Side-chain substitutions in a minibinder against a nitrogen regulatory protein

The site on this gammaproteobacterial nitrogen regulatory protein mixes leucines and other nonpolar residues with arginines, histidines and a glutamate. A binder must cover the oily surface without depriving the neighboring polar groups of partners to replace water. The structures and outcomes described here all come from computational prediction, and none has been tested in the laboratory.

Target sequence: MGMDEILVRDRVAVQVDVGSKKGVLEALARLIADQPEKLTSDEVFHSLMTRERLGSTGLGRGVAIPHGRTAHGDQPCGAFIYTKTGVDFDAIDEQPVDLFFALLVPDRCHDEHLRILAELAEMFSDEEFVSRIRACAGADTLFELLSAWPDRPRSYVVGHN

Starting binder, 63 residues in three helices: MSEEKRKELEELAKQVIEIAKKNPNSMVVRAAQLSYIAYAANSTPEERKEAKKIYEEIKKELQ

In silico complex, binder last:
């Protein structure tokens, strides 16, 4: 699945000032719930938190992929937050997390859940790509960068980043 | 748990374990494991316990 099918510009935020797991999940839920007639922010938050309580979605190296399931919609959707400071998220390497890709998957799309999570993890395991994410000054640039994955395994670079 | 859900969990466990065998990237392996847990998120505690048993049985069979 292409990134442009699960992520839209309005669901990408940078320099987000949150200090707790709850605060981050609330912020992600607000971004995902941009279509209020389908899903409220509270419903999204509950889904993300219900999953998070079963075990942290922090993958290490400052990255987490909060996720949940929903009875609504027919396409997975995501949101991305780059926080101002790292958040204690109980990540597997015990490091703070500042990069959060939230994923909400409709029950009717359950076959895609593993594939999407694995692809996101592959993206975040690319240290050069993550370095470029962290160098983005604004949400527009960050959205464009994320949207190019995975069809850009090697950037065409004039000079060094 | 229904027989159909059991078959879905068995197939998912096989996929996760195959990813873990093929990919040295621990972050990808962890994300795959998290997807198995997420499948259980809306299950009863009894079904989650059974899902854990299924995962371990498949892991043994594929070692």
């Amino acid at each position: 699945m292409g990134m442009d099918e699960i992520l839209v510009r309005d669901r990408v935020a940078v320099q987000v000032d949150v200090g707790s797991k709850k605060g981050v999940l609330e912020a992600l839920a607000r971004l995902i719930a941009d279509q209020p007639e389908k899903l409220t922010s509270d419903e999204v938050f509950h889904s993300l938190m219900t999953r998070e309580r079963l075990g942290s979605t922090g993958l290490g190296r400052g990255v987490a992929i909060p996720h949940g399931r929903t009875a609504h919609g027919d396409q997975p959707c995501g949101a991305f937050i780059y926080t101002k400071t790292g958040v204690d998220f109980d990540a597997i390497d015990e490091q703070p997390v500042d990069l959060f890709f939230a994923l909400l998957v409709p029950d009717r799309c359950h076959d895609e859940h593993l594939r999407i999570l694995a692809e996101l993890a592959e993206m975040f395991s690319d240290e050069e790509f993550v370095s470029r994410i962290r160098a983005c000054a604004g949400a527009d640039t960050l959205f464009e960068l994320l949207s190019a994955w995975p069809d850009r395994p090697r950037s065409y670079v004039v000079g060094h980043n | 748990m229904s027989e159909e859900k059991r078959k879905e969990l068995e197939e998912l466990a096989k996929q996760v374990i195959e990813i873990a065998k093929k990919n040295p990237n621990s972050m990808v392996v962890r994300a795959a494991q998290l997807s198995y847990i997420a499948y259980a998120a809306n299950s009863t505690p009894e079904e989650r316990k059974e899902a854990k048993k299924i995962y371990e049985e498949i892991k043994k069979e594929l070692q």

Each mutant carries a substitution in the binder and is compared with the baseline, the best design up to that point.

M27→D, in helix 2, scores far below the starting design. The methionine lies against target L59, R61, A121, F124 and S125, whereas the mutant cannot be placed reliably on the target. Aspartate is short and charged, so it probably gives up nonpolar contact while being costly to bury.

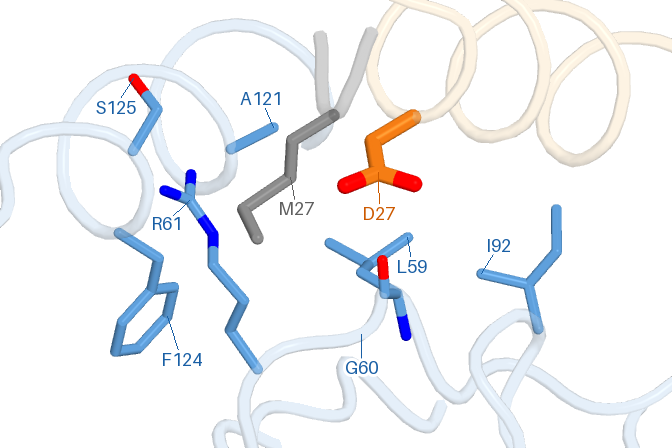
M27→D laid onto the earlier design's pose near target L59, R61 and F124, with the old side chain in gray, the new one in orange and target residues in blue. Here and below, any dashes link polar atoms that lie close in one sampled model; the text counts only contacts that most of the models share.

V28→Y ranks far lower than the baseline. This helix 2 valine rests on target A121 and E122, and with tyrosine the binding geometry becomes uncertain. A phenol ring is likely too large for a position so close to the target's helix.

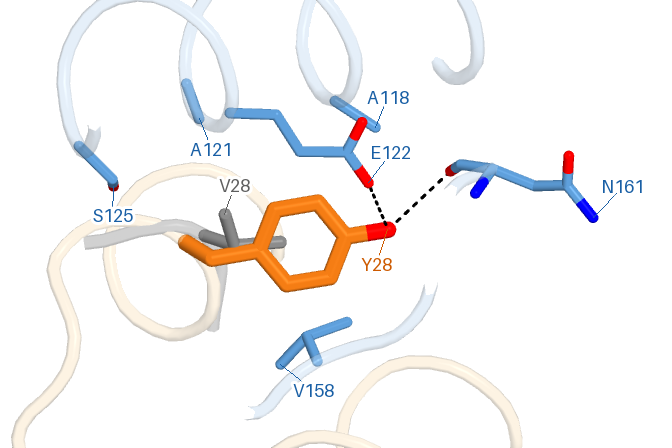
V28→Y with target A118, A121, E122 and S125.

R30→V, also in helix 2, underperforms heavily in silico. The arginine reaches target L59 and I92, presumably using its long aliphatic segment, but the mutant has no dependable pose. Valine may be too short to reach those loop residues, and its branching near the backbone is also less suited to a helix.

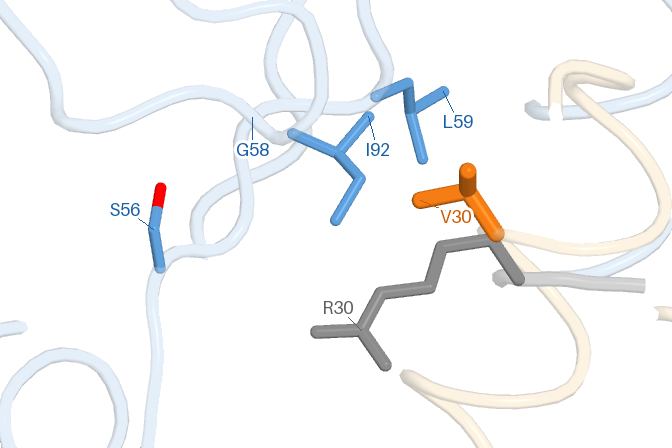
R30→V with target S56, G58, L59 and I92.

I19→V, in helix 1, scores above the starting design and becomes the baseline. Isoleucine touches target L114, while valine, one carbon smaller, makes no consistent contact with the target in this mutant. The contacts do not explain the gain.

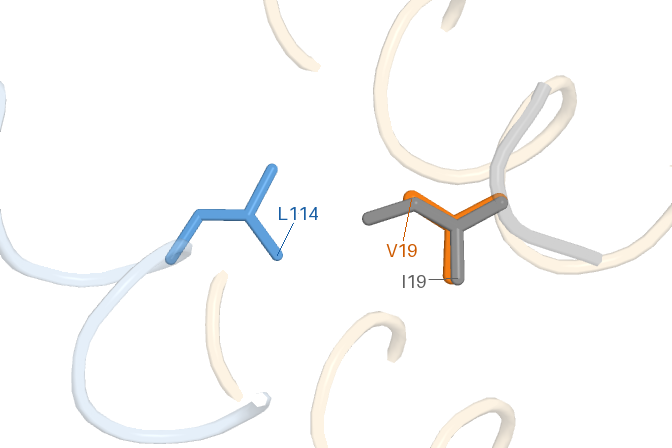
I19→V beside target L114.

With N25→Q, the design ranks far lower than the new baseline. The asparagine, in the loop before helix 2, forms a hydrogen bond with target S125, and the mutant's placement is unresolved. Glutamine offers the same amide on a longer arm, which suggests that the extra length fits poorly or alters the loop's shape.

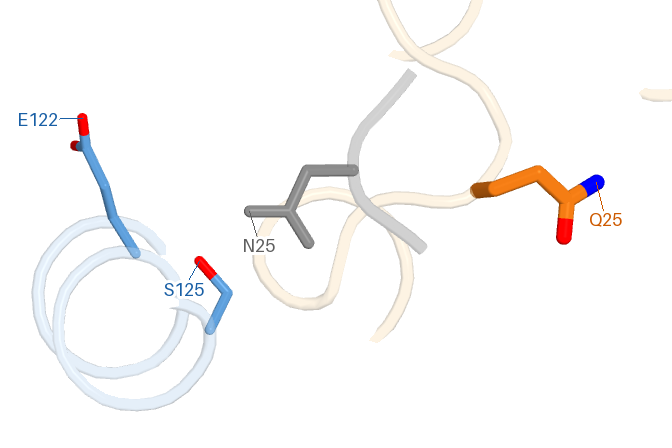
N25→Q laid onto the earlier design's pose, with target E122 and S125.

Q15→Y, in helix 1, scores below the baseline. Glutamine only grazes target L114, whereas tyrosine settles against it. Fuller contact with this leucine is thus no guarantee of improvement, and the cause of the decline is not apparent.

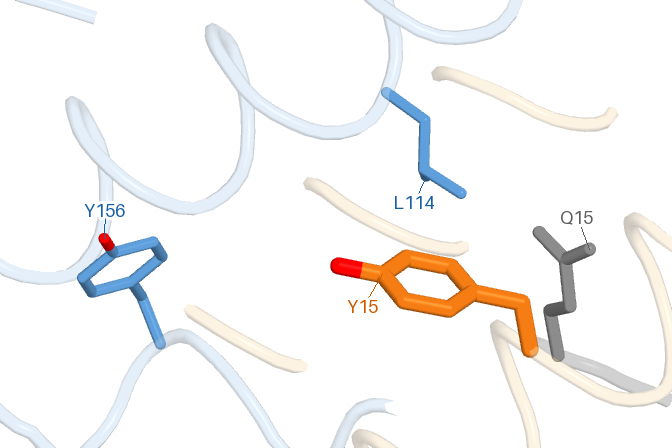
Q15→Y with target L114 and Y156.

M27→I underperforms in silico by a wide margin. In the baseline, methionine meets target L59, R61, F124 and S125, but isoleucine yields no trustworthy arrangement of the two chains. Hydrophobicity alone appears insufficient, and the pocket may need methionine's reach and unbranched shape.

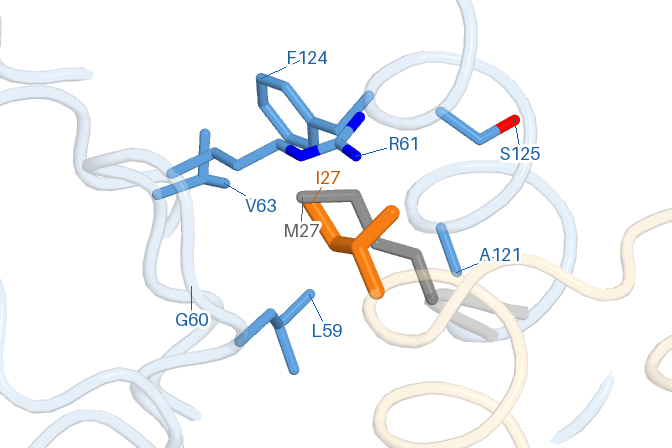
M27→I among target L59, R61, V63, F124 and S125.

Y39→P, late in helix 2, ranks far lower. The tyrosine makes only marginal contact with target R69, yet the mutant has no well-defined pose. The likely cause lies in the backbone, since proline lacks the amide hydrogen used in helical hydrogen bonds and can distort a helix.

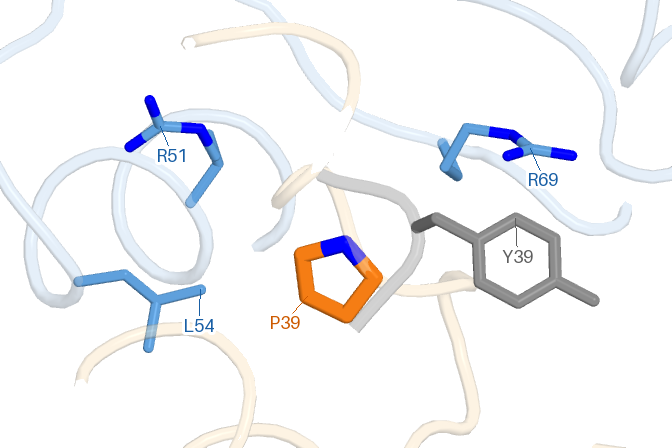
Y39→P with target R51, L54 and R69.

R48→Y, in helix 3, scores below the baseline. Arginine lies against target L54, and with tyrosine the complex is no longer predicted with confidence. A rigid ring may be unable to follow the path of the flexible arginine, though the lost charge could also matter.

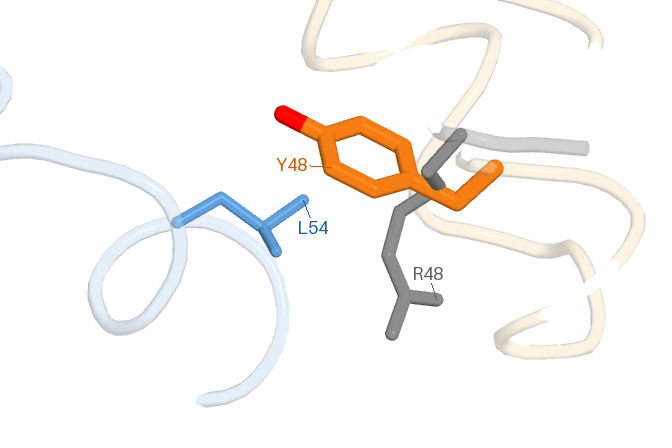
R48→Y beside target L54.

A31→D, in the middle of helix 2, ranks far lower than the baseline. Alanine's methyl group sits on target L117, while the aspartate mutant finds no reliable placement. Pressing a carboxylate against this nonpolar patch probably strips away its water with little in return.

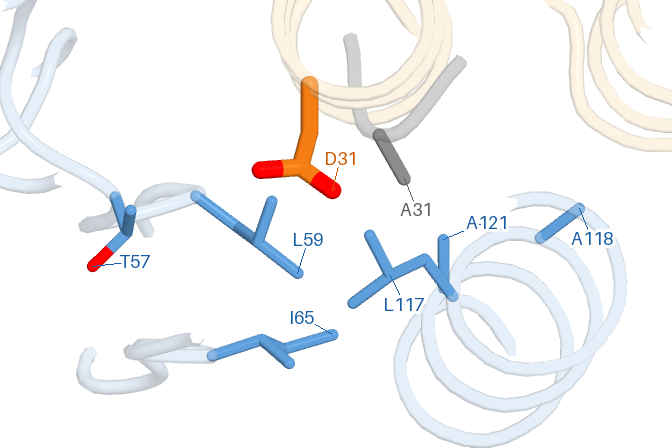
A31→D with target L59, I65, L117 and A121.

A31→M also scores far below the baseline. It keeps the position facing target L117 nonpolar, but the pose is again uncertain. Together, the two substitutions suggest that there is room here only for a small side chain.

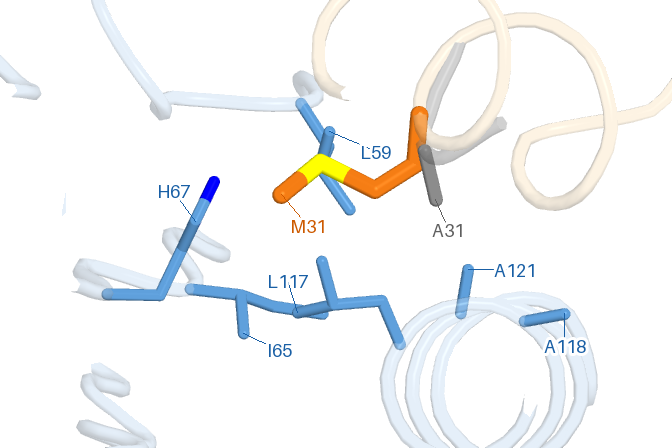
A31→M with target L59, I65, H67 and L117.

N42→L, in the loop after helix 2, strongly underperforms in silico. The asparagine merely brushes target R69, so the loss of that contact hardly accounts for the mutant's poorly defined complex. One possibility is that asparagine supports a turn that leucine adopts less readily.

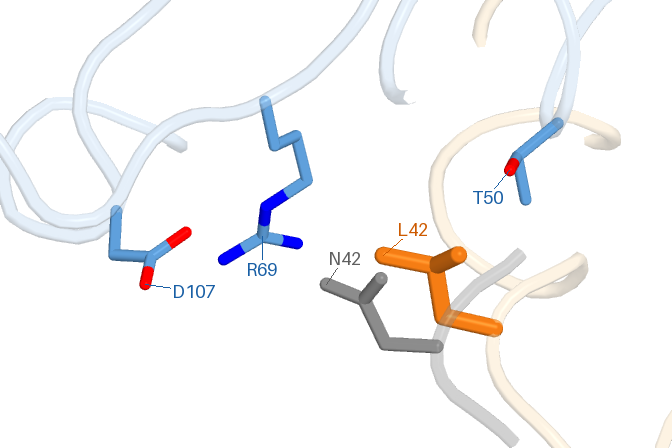
N42→L with target T50, R69 and D107.

L34→N, in helix 2, outperforms the baseline in silico. Leucine contacts target T57 and H67, whereas asparagine keeps H67, gives up T57 and forms a hydrogen bond with target R51. Elsewhere, binder V19 comes into contact with target L114, and binder Y39 gains a backbone hydrogen bond to target R69. An amide seems to suit this polar part of the site and may let the binder seat a little differently. The baseline is now I19→V + L34→N.

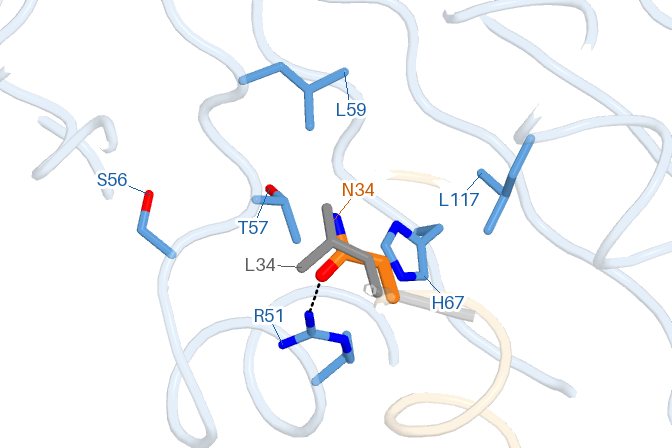
L34→N with target R51, T57 and H67.

M27→F ranks far lower than this baseline. Phenylalanine retains methionine's contacts with target L59, R61, V63, F124 and S125, and adds G60 and A121. The broader contact may reflect crowding by a rigid ring. Taken with the aspartate and isoleucine mutants, this points to a pocket that prefers a slender, flexible, nonpolar chain.

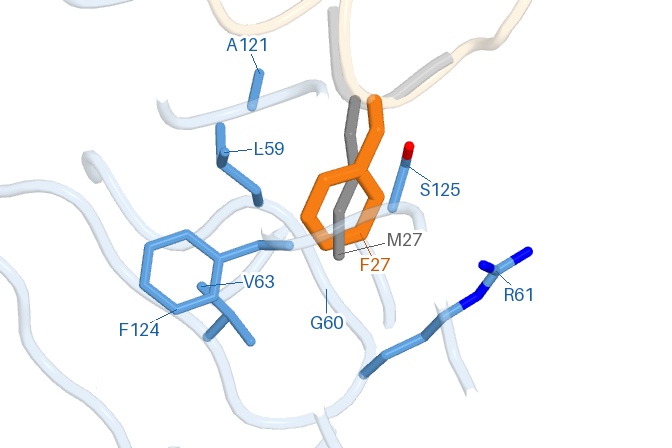
M27→F among target L59, G60, R61, V63, A121, F124 and S125.

For S35→Q, in helix 2, the mutant scores far below the baseline. Serine touches target L114, while glutamine also reaches target H113 and L117 and forms a hydrogen bond with H113. Binder A38 picks up target R51, but binder L12 loses target L114 and binder M27 loses target V63. The longer side chain plausibly shifts the binder, gaining local interactions at the expense of the wider fit.

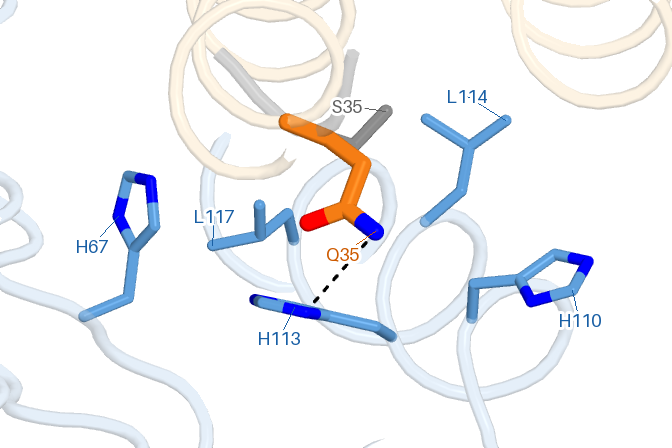
S35→Q with target H110, H113, L114 and L117.

A41→V, in the loop after helix 2, ranks higher and is carried forward. Alanine skims target T50, R51 and L54, whereas valine rests against all of them and target R69 as well. Its added methyl groups probably fill space that alanine leaves open. The hydrogen bond between binder N25 and target S125 disappears, so that bond appears dispensable in this setting.

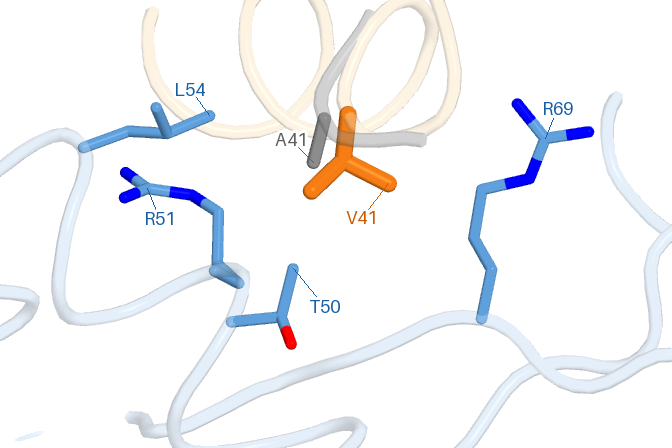
A41→V with target T50, R51, L54 and R69.

The best design overall is I19→V + L34→N + A41→V. It ranks far higher than the starting design, and its interface is predicted with confidence.

Final sequence: MSEEKRKELEELAKQVIEVAKKNPNSMVVRAAQNSYIAYAVNSTPEERKEAKKIYEEIKKELQ

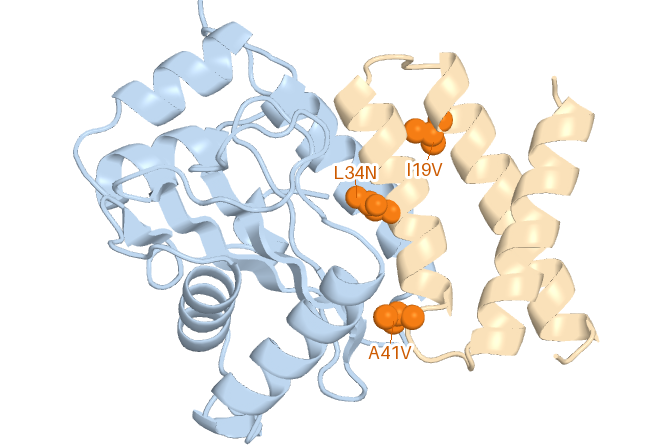
The final complex, with the target in pale blue, the binder in pale orange and the side chains from I19→V + L34→N + A41→V as orange spheres.

Against this target, the predictions favor an interface carried by helix 2. Binder position 27 is best served by methionine, extended among target L59, R61, V63, F124 and S125. Compact side chains are preferred where the binder faces the target helix bearing L114, L117, A121 and E122, namely valine at 28, alanine at 31 and serine at 35. Binder position 34 favors asparagine, which can accept a hydrogen bond from target R51, and position 41 favors a modest nonpolar group such as valine against target T50, R51, L54 and R69. Around this core, binder L12, V16 and V19 cover target L114, binder I37 meets target R51 and L54, and the long binder arginines at 30 and 48 reach target I92 and L54, respectively.

The predictions disfavor negative charge at binder positions 27 and 31, a branched or aromatic replacement at 27, and added bulk at 15, 28, 31 and 35. They also argue against proline in helix 2 and for keeping both arginines and the loop asparagines at 25 and 42. A side chain that matches the local space and polarity is favored over one that simply touches more of the target.